The binder covers a surface of a VACUOLELESS GAMETOPHYTES-like protein from Prosopis cineraria where loops, strands and a helix near the C-terminus come together.

Target sequence: MGSDFEETMNHPCHLQHPIILKSEGAPFQCSGCKELGFGPRYQCHETDCPFVLHYHCATVRPTDRPRIHLFMGNRRFDFLWEPPGGPNRRYCDACGQDVRGFLYQDQYSKHNFDLHPCCMNLKRTISDPNGTVELNLKDKVPSKCVKCKRKGLNNVQSKEAFRGWSYVSSCGNYCYHVYCVKTLILEN

Starting minibinder, 66 residues: MAKKVDNKDIDKLYDQIKEIKKENPKISLSEVRKKIFKLNPDYDKSDLNVIIGAIFADPELLDLLL

Folding the sequences together gives this model.
């Protein structure tokens, strides 16, 4: 814990300048994973430099031991700074959106399984956006999503849509795709 | 060729929204979006919408996803 809190670091993806821990601030786009961030970040100190990393993106290295994801059958995930093969049709298996930078990848299974860093870090339990129901993270979509009214998310033009992960109430009456929860929060 | 929004653009958008709200403190989110689209015509509207939504989102709810 002590060594995980560094006020300043020299990150291999931005050797030009040190980046400085900032515990809060305006929304940002992570220069690593390319996803929005809202909380702790490491931000470049130089006036016109836009480089910013999520705290959780800045503090993990590809040389670290594989991370185990318990409810995915103890799958092992390597952290990578870029998806192998470059930009393609690869998508996050939790939310269904493109992987554009830093990612966690299961390279040990028959086919690769990819997660955005923020999706690897999804909380096990949340309240729904209206604050009335407790929802639990599932690695499947057991019923129609309350927001989009479908079990599947289209990742292209296909009618046989990707399903991804979901947040589901204990009673089963409320199910939201991980993607749809994020969208509801950003839509206001 | 629409430009993608980067972090310097987000700072600019934040300042633009502050000025819009200063001139009309009771302005609606939908009117803010219209003004921002007019001020930033070269940018991808989808990117602008996401950032505007993030700026207006409830901070407590945002913490749930990070």
């Amino acid at each position: 814990m002590g060594s995980d809190f560094e006020e300043t670091m020299n990150h291999p993806c931005h050797l030009q300048h040190p980046i400085i821990l900032k515990s809060e601030g305006a929304p940002f786009q992570c220069s690593g994973c390319k996803e929005l961030g809202f909380g702790p970040r490491y931000q470049c100190h130089e006036t016109d430099c836009p480089f910013v990393l999520h705290y959780h993106c800045a503090t993990v290295r590809p040389t670290d031991r594989p991370r185990i994801h318990l409810f995915m059958g103890n799958r092992r995930f390597d952290f990578l700074w870029e998806p192998p093969g470059g930009p393609n049709r690869r998508y996050c298996d939790a939310c269904g959106q493109d992987v554009r930078g830093f990612l966690y990848q299961d390279q040990y299974s028959k086919h690769n399984f990819d997660l955005h860093p923020c999706c690897m870090n999804l909380k096990r339990t949340i309240s729904d956006p209206n604050g009335t129901v407790e929802l639990n993270l599932k690695d499947k979509v057991p019923s129609k999503c309350v927001k989009c009214k479908r079990k599947g998310l289209n990742n292209v033009q296909s009618k046989e849509a990707f399903r991804g992960w979901s947040y589901v109430s204990s009673c089963g009456n409320y199910c939201y795709h991980v993607y749809c929860v994020k969208t509801l929060i950003l839509e206001n | 060729m629409a430009k993608k929004v980067d972090n310097k653009d987000i700072d600019k958008l934040y300042d633009q929204i502050k000025e819009i709200k200063k001139e009309n403190p009771k302005i609606s989110l939908s009117e803010v979006r219209k003004k921002i689209f007019k001020l930033n015509p070269d940018y991808d509207k989808s990117d602008l919408n996401v950032i505007i939504g993030a700026i207006f989102a409830d901070p407590e709810l945002l913490d749930l996803l990070l």

Every structure here, and every gain, loss or lack of change, is estimated by computer rather than measured. Each step mutates the parent, the best design so far. Residues belong to the binder unless marked as the target's.

## Step 1

Problem: Asn7 hydrogen-bonds to the backbone of target Gln29 and Pro50, while the Gly53 and Ala57 backbones bond to target Asn188. What does N7F+G53A+A57L do?

Solution: It ranks far worse, and the parent stays. No reliable pose emerges. Phenylalanine cannot make asparagine's side-chain hydrogen bonds, but any of the mutations could be responsible.

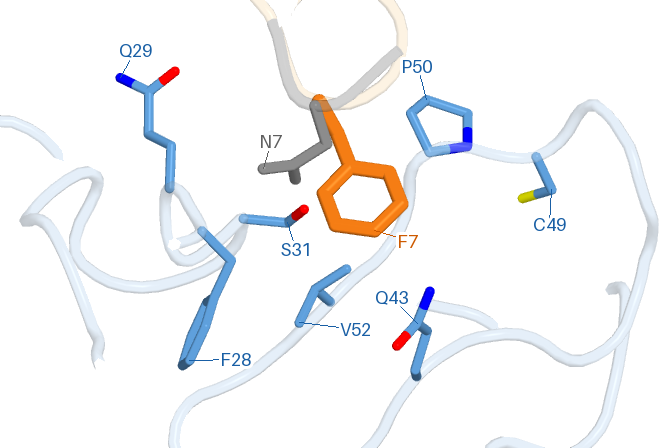
N7F near target Gln29 and Pro50, with the old side chain gray, the new one orange and target residues blue. These views use one predicted model apiece and draw its polar contacts as dashes; some don't hold up in repeat predictions, and the text doesn't count them.

## Step 2

Problem: Leu29 rests on target Asn188, Val50 grazes target Leu36 and Leu186, and Leu61 lies against target Ile185. How does L29F+V50F+L61M fare?

Solution: Predicted binding is much weaker, so it is dropped. The binder cannot be placed with confidence; perhaps the added rings are too bulky.

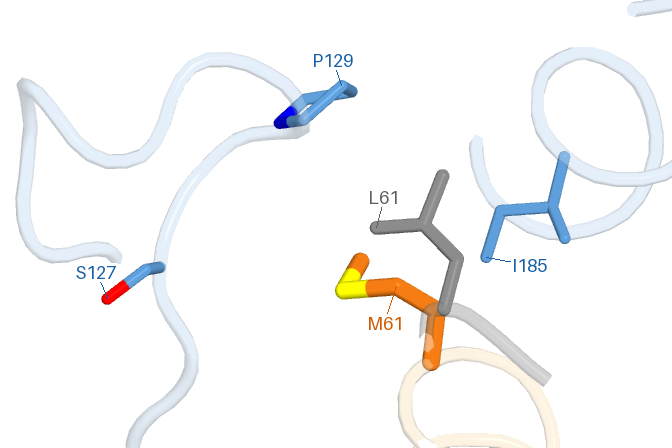
L61M beside target Pro129 and Ile185.

## Step 3

Problem: L61Q puts an amide where Leu61 meets target Ile185. What follows?

Solution: The design ranks far better and becomes the parent. Gln61 still touches target Ile185 and adds a hydrogen bond to the backbone of target Pro129. Glutamine probably suits this border between hydrophobic surface and exposed loop backbone. Elsewhere, Pro59 gains contact with target Phe38, and Asp63 loses its salt bridge to target Lys123.

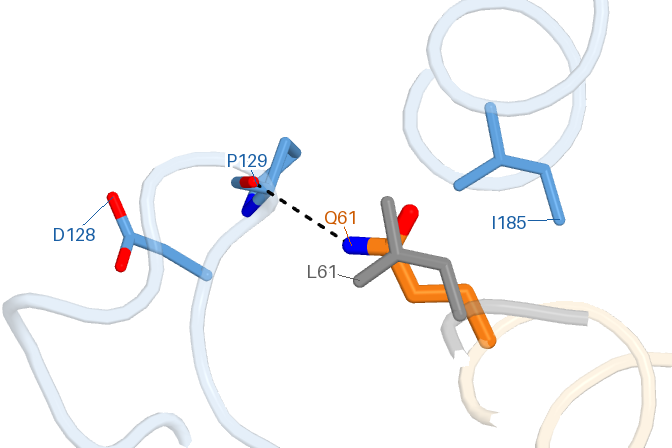
L61Q with target Asp128, Pro129 and Ile185.

## Step 4

Problem: Leu62 sits against target Phe38. What happens with the aromatic replacement L62Y?

Solution: It is predicted to be very harmful and is discarded. Tyr62 still meets target Phe38, but Pro59 no longer does, and Ala57 loses its bond to target Asn188. The larger ring may push neighboring contacts apart.

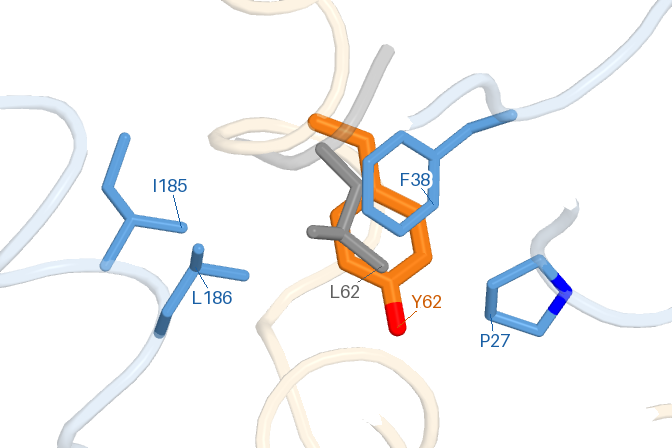
L62Y with target Pro27 and Phe38.

## Step 5

Problem: Ala54 touches target Pro27, Leu62 target Phe38, and Leu64 target Lys123 and Ile126. How does A54V+L62F+L64M compare?

Solution: It ranks far worse, leaving the parent in place. No dependable pose is found. A ring at position 62 may again be the trouble, though its effect is not isolated.

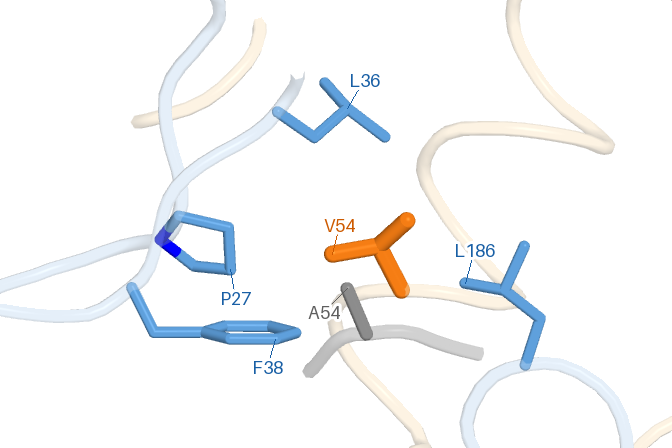
A54V among target Pro27, Leu36 and Phe38.

## Step 6

Problem: Gly53 bonds to target Asn188, Pro59 touches target Phe38, and Leu65 nestles against target Val181, Lys182 and Ile185. What comes of G53Q+P59N+L65I?

Solution: The variant is predicted to bind much more weakly and is set aside. Gln53 only brushes target Leu186, Asn59 has no lasting partner, and Ile65 loses target Ile185. Leu29, Gln53 and Ala57 all let go of target Asn188, suggesting that this edge loosens.

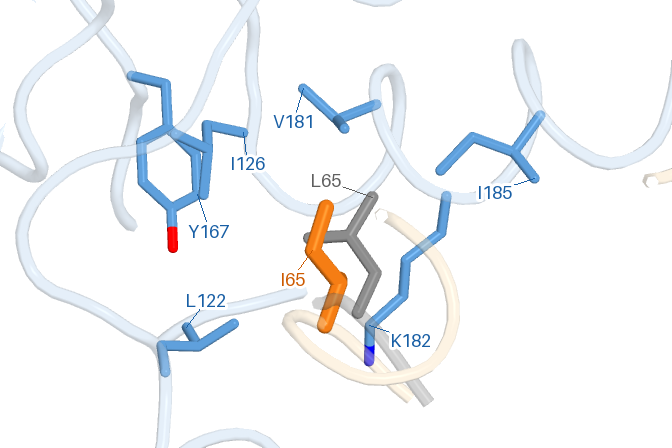
L65I with target Val181, Lys182 and Ile185.

## Step 7

Problem: Ala54 touches target Pro27; Leu65 meets target Val181, Lys182 and Ile185; and Leu66 covers target Leu36, Gly37 and Phe38. What does A54M+L65F+L66Q do?

Solution: It is predicted to bind more tightly and becomes the parent. Met54 spans target Pro27, Leu36 and Leu186. Phe65 lies against target Gly37, Lys182 and Leu186, its backbone bonding to target Phe38 and His54, while Gln66 only skims the surface. The larger hydrophobic side chains plausibly fill space between the target's loop and helix, but no single mutation can be credited.

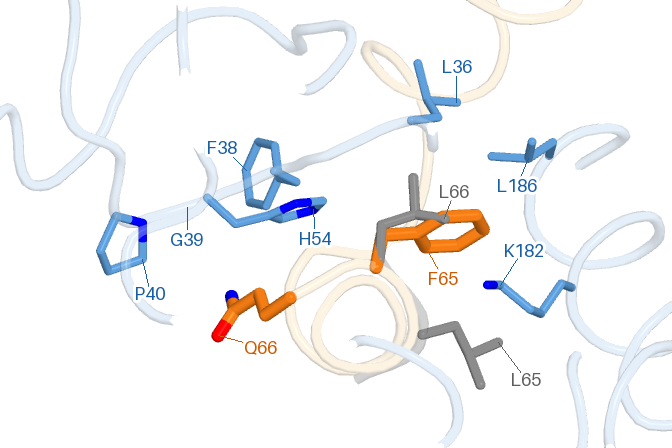
L65F+L66Q with target Phe38, His54, Lys182 and Leu186.

## Step 8

Problem: Ile55 contacts target Pro27, Leu62 meets target Phe38, and Asp63 again pairs with target Lys123. Where does I55T+L62A+D63E rank?

Solution: It ranks worse and is not kept. Each new residue retains its partner, but Gln61 loses its backbone partners, target Asp128 and Pro129. Smaller side chains at 55 and 62 may let the last helix shift.

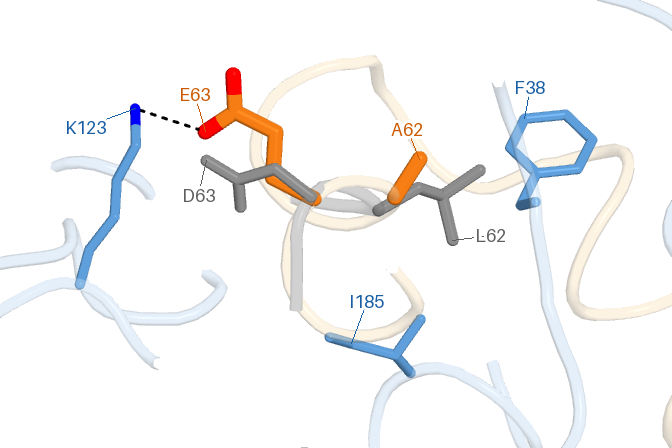
L62A+D63E with target Phe38 and Lys123.

## Step 9

Problem: Lys8 lies along target Asp48, Cys49 and Pro50, hydrogen-bonding to that cysteine's backbone. What does the charge reversal K8E bring?

Solution: Predicted binding is weaker, so Lys8 stays. Glu8 makes no sustained contact, and Asn7 loses some packing. Repulsion from target Asp48 may add to the loss of lysine's contacts.

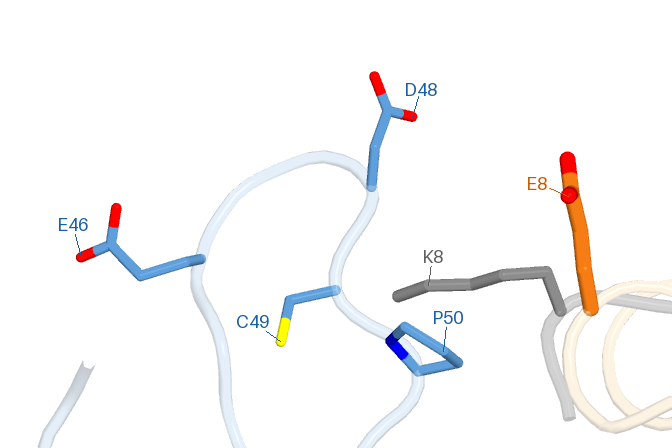
K8E near target Glu46, Asp48 and Cys49.

## Step 10

Problem: K8I places an uncharged, branched side chain where Lys8 meets target Asp48, Cys49 and Pro50. How does it fare?

Solution: It ranks far worse and is dropped. Ile8 also fails to engage, and Asn7 loses its hydrogen bonds, despite new links from Asp6 to target Gln29 and Arg100. Repulsion cannot explain this result, so lysine's reach and hydrogen bonding probably matter.

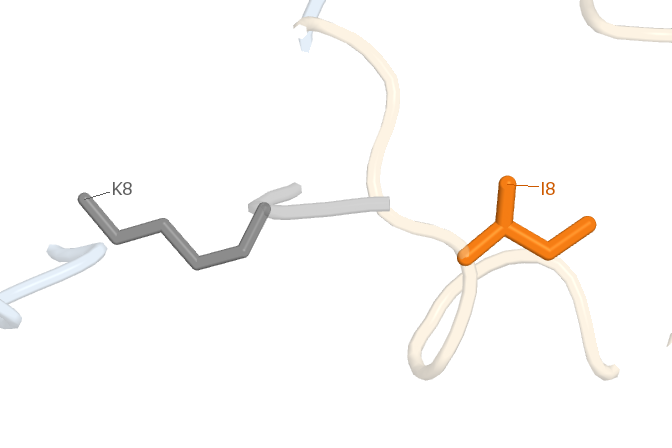
K8I, with no target residue near enough to draw.

## Step 11

Problem: Asp11 grazes target Ala26, while Asn24 and Val32 have no regular target partner. What is the effect of D11E+N24D+V32A?

Solution: The set is predicted to be helpful and is carried forward. Glu11 brushes target Ala26 and Gln43, Asp24 and Ala32 remain unengaged, and Tyr14 gains contact with target Gly25. These small differences do not clearly explain the gain.

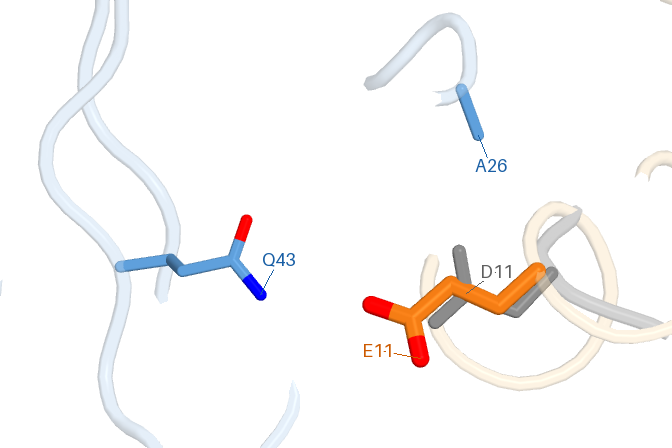
D11E with target Ala26 and Gln43.

## Step 12

Problem: Glu11 skims target Ala26 and Gln43; Leu64 rests on target Ile126, Lys182 and Ile185; and Phe65 meets target Gly37, Lys182 and Leu186. What about E11R+L64E+F65L?

Solution: Much weaker binding is predicted, and the parent stands. No trustworthy pose results. Putting a charge against the target's isoleucines could be costly, as could removing the Phe65 ring.

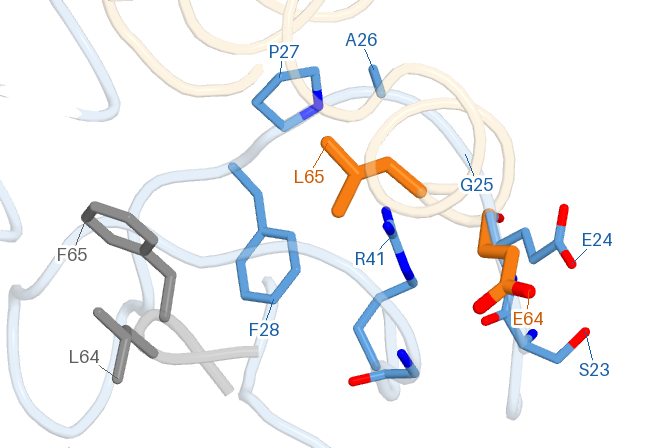
L64E+F65L, drawn with target Pro27, Phe28 and Pro40.

## Step 13

Problem: Phe65 contacts target Gly37, Leu186 and positively charged Lys182. What does F65E do?

Solution: It is predicted to be very harmful, so Phe65 remains. The binder's placement becomes uncertain. This site seems to favor hydrophobic bulk over a possible salt bridge.

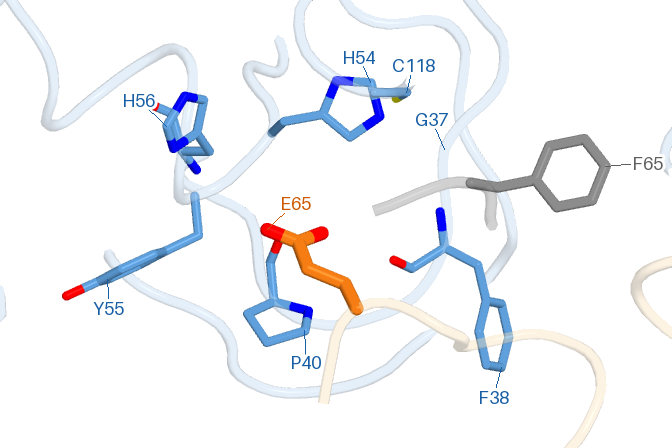
F65E with target Gly37, Phe38 and His54.

## Step 14

Problem: Ala57 now only brushes target Ile185 and Asn188, Asp63 pairs with target Lys123, and Phe65 spans target Gly37, Lys182 and Leu186. How does A57L+D63V+F65L compare?

Solution: It ranks far worse and is discarded. Leu57 settles on target Ile185, but Val63 cannot form the salt bridge, and Leu65 loses target Gly37 and the backbone bonds to target Phe38 and His54. These losses likely outweigh the added packing.

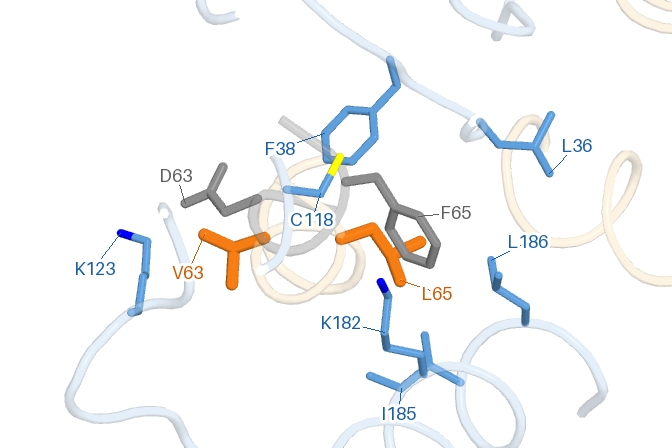
D63V+F65L with target Phe38, Lys123 and Lys182.

## Step 15

Problem: Glu11 lightly touches target Ala26 and Gln43, Leu29 leans on target Asn188, and Leu62 on target Phe38. What results from E11K+L29Q+L62S?

Solution: The variant is predicted to bind much more weakly, and the parent is retained. Lys11 finds no stable partner, Gln29 bonds to the backbone of target Leu186, and Ser62 still touches target Phe38. Serine's poorer coverage of that ring may contribute, along with Lys8 losing target Cys49.

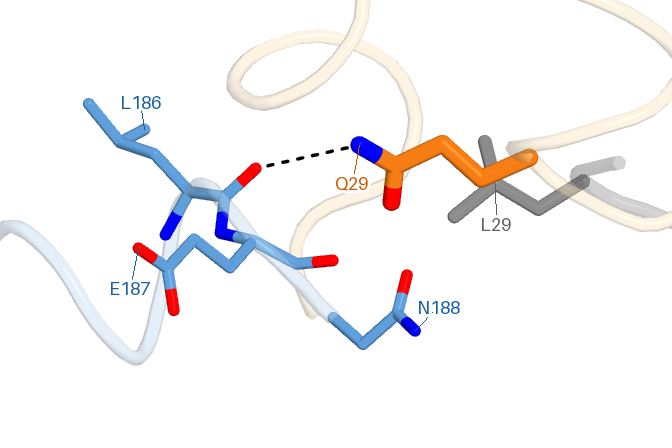
L29Q with target Leu186, Glu187 and Asn188.

## What this target wants

The best design comes from step 11 and ranks far better than the start. It carries D11E+N24D+V32A+A54M+L61Q+L65F+L66Q.

Final sequence: MAKKVDNKDIEKLYDQIKEIKKEDPKISLSEARKKIFKLNPDYDKSDLNVIIGMIFADPEQLDLFQ

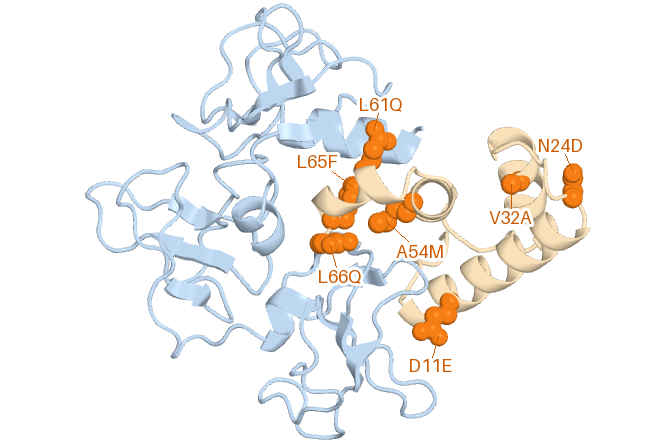
The whole final complex, with the target pale blue, the binder pale orange and mutated side chains as orange spheres.

The predictions favor a hydrophobic center: Met54 and Phe65 bridging target Gly37 and Leu186, Leu62 on target Phe38, Leu64 on target Ile126 and Ile185, and Ile10, Tyr14 and Ile55 around target Pro27.

Around it, they favor polar side chains that hydrogen-bond to the target's backbone: Asn7 to target Gln29 and Pro50, Lys8 to target Cys49, and Gln61 to target Asp128 and Pro129. Asp63 pairs with target Lys123, while Leu29 and Gly53 hold target Asn188.

Single mutations argue against glutamate or isoleucine at 8, tyrosine at 62 and glutamate at 65. Less certainly, since they appear only in combinations, the predictions also discourage enlarging Gly53 or Ala57, shrinking Leu62 and putting a charge at 64.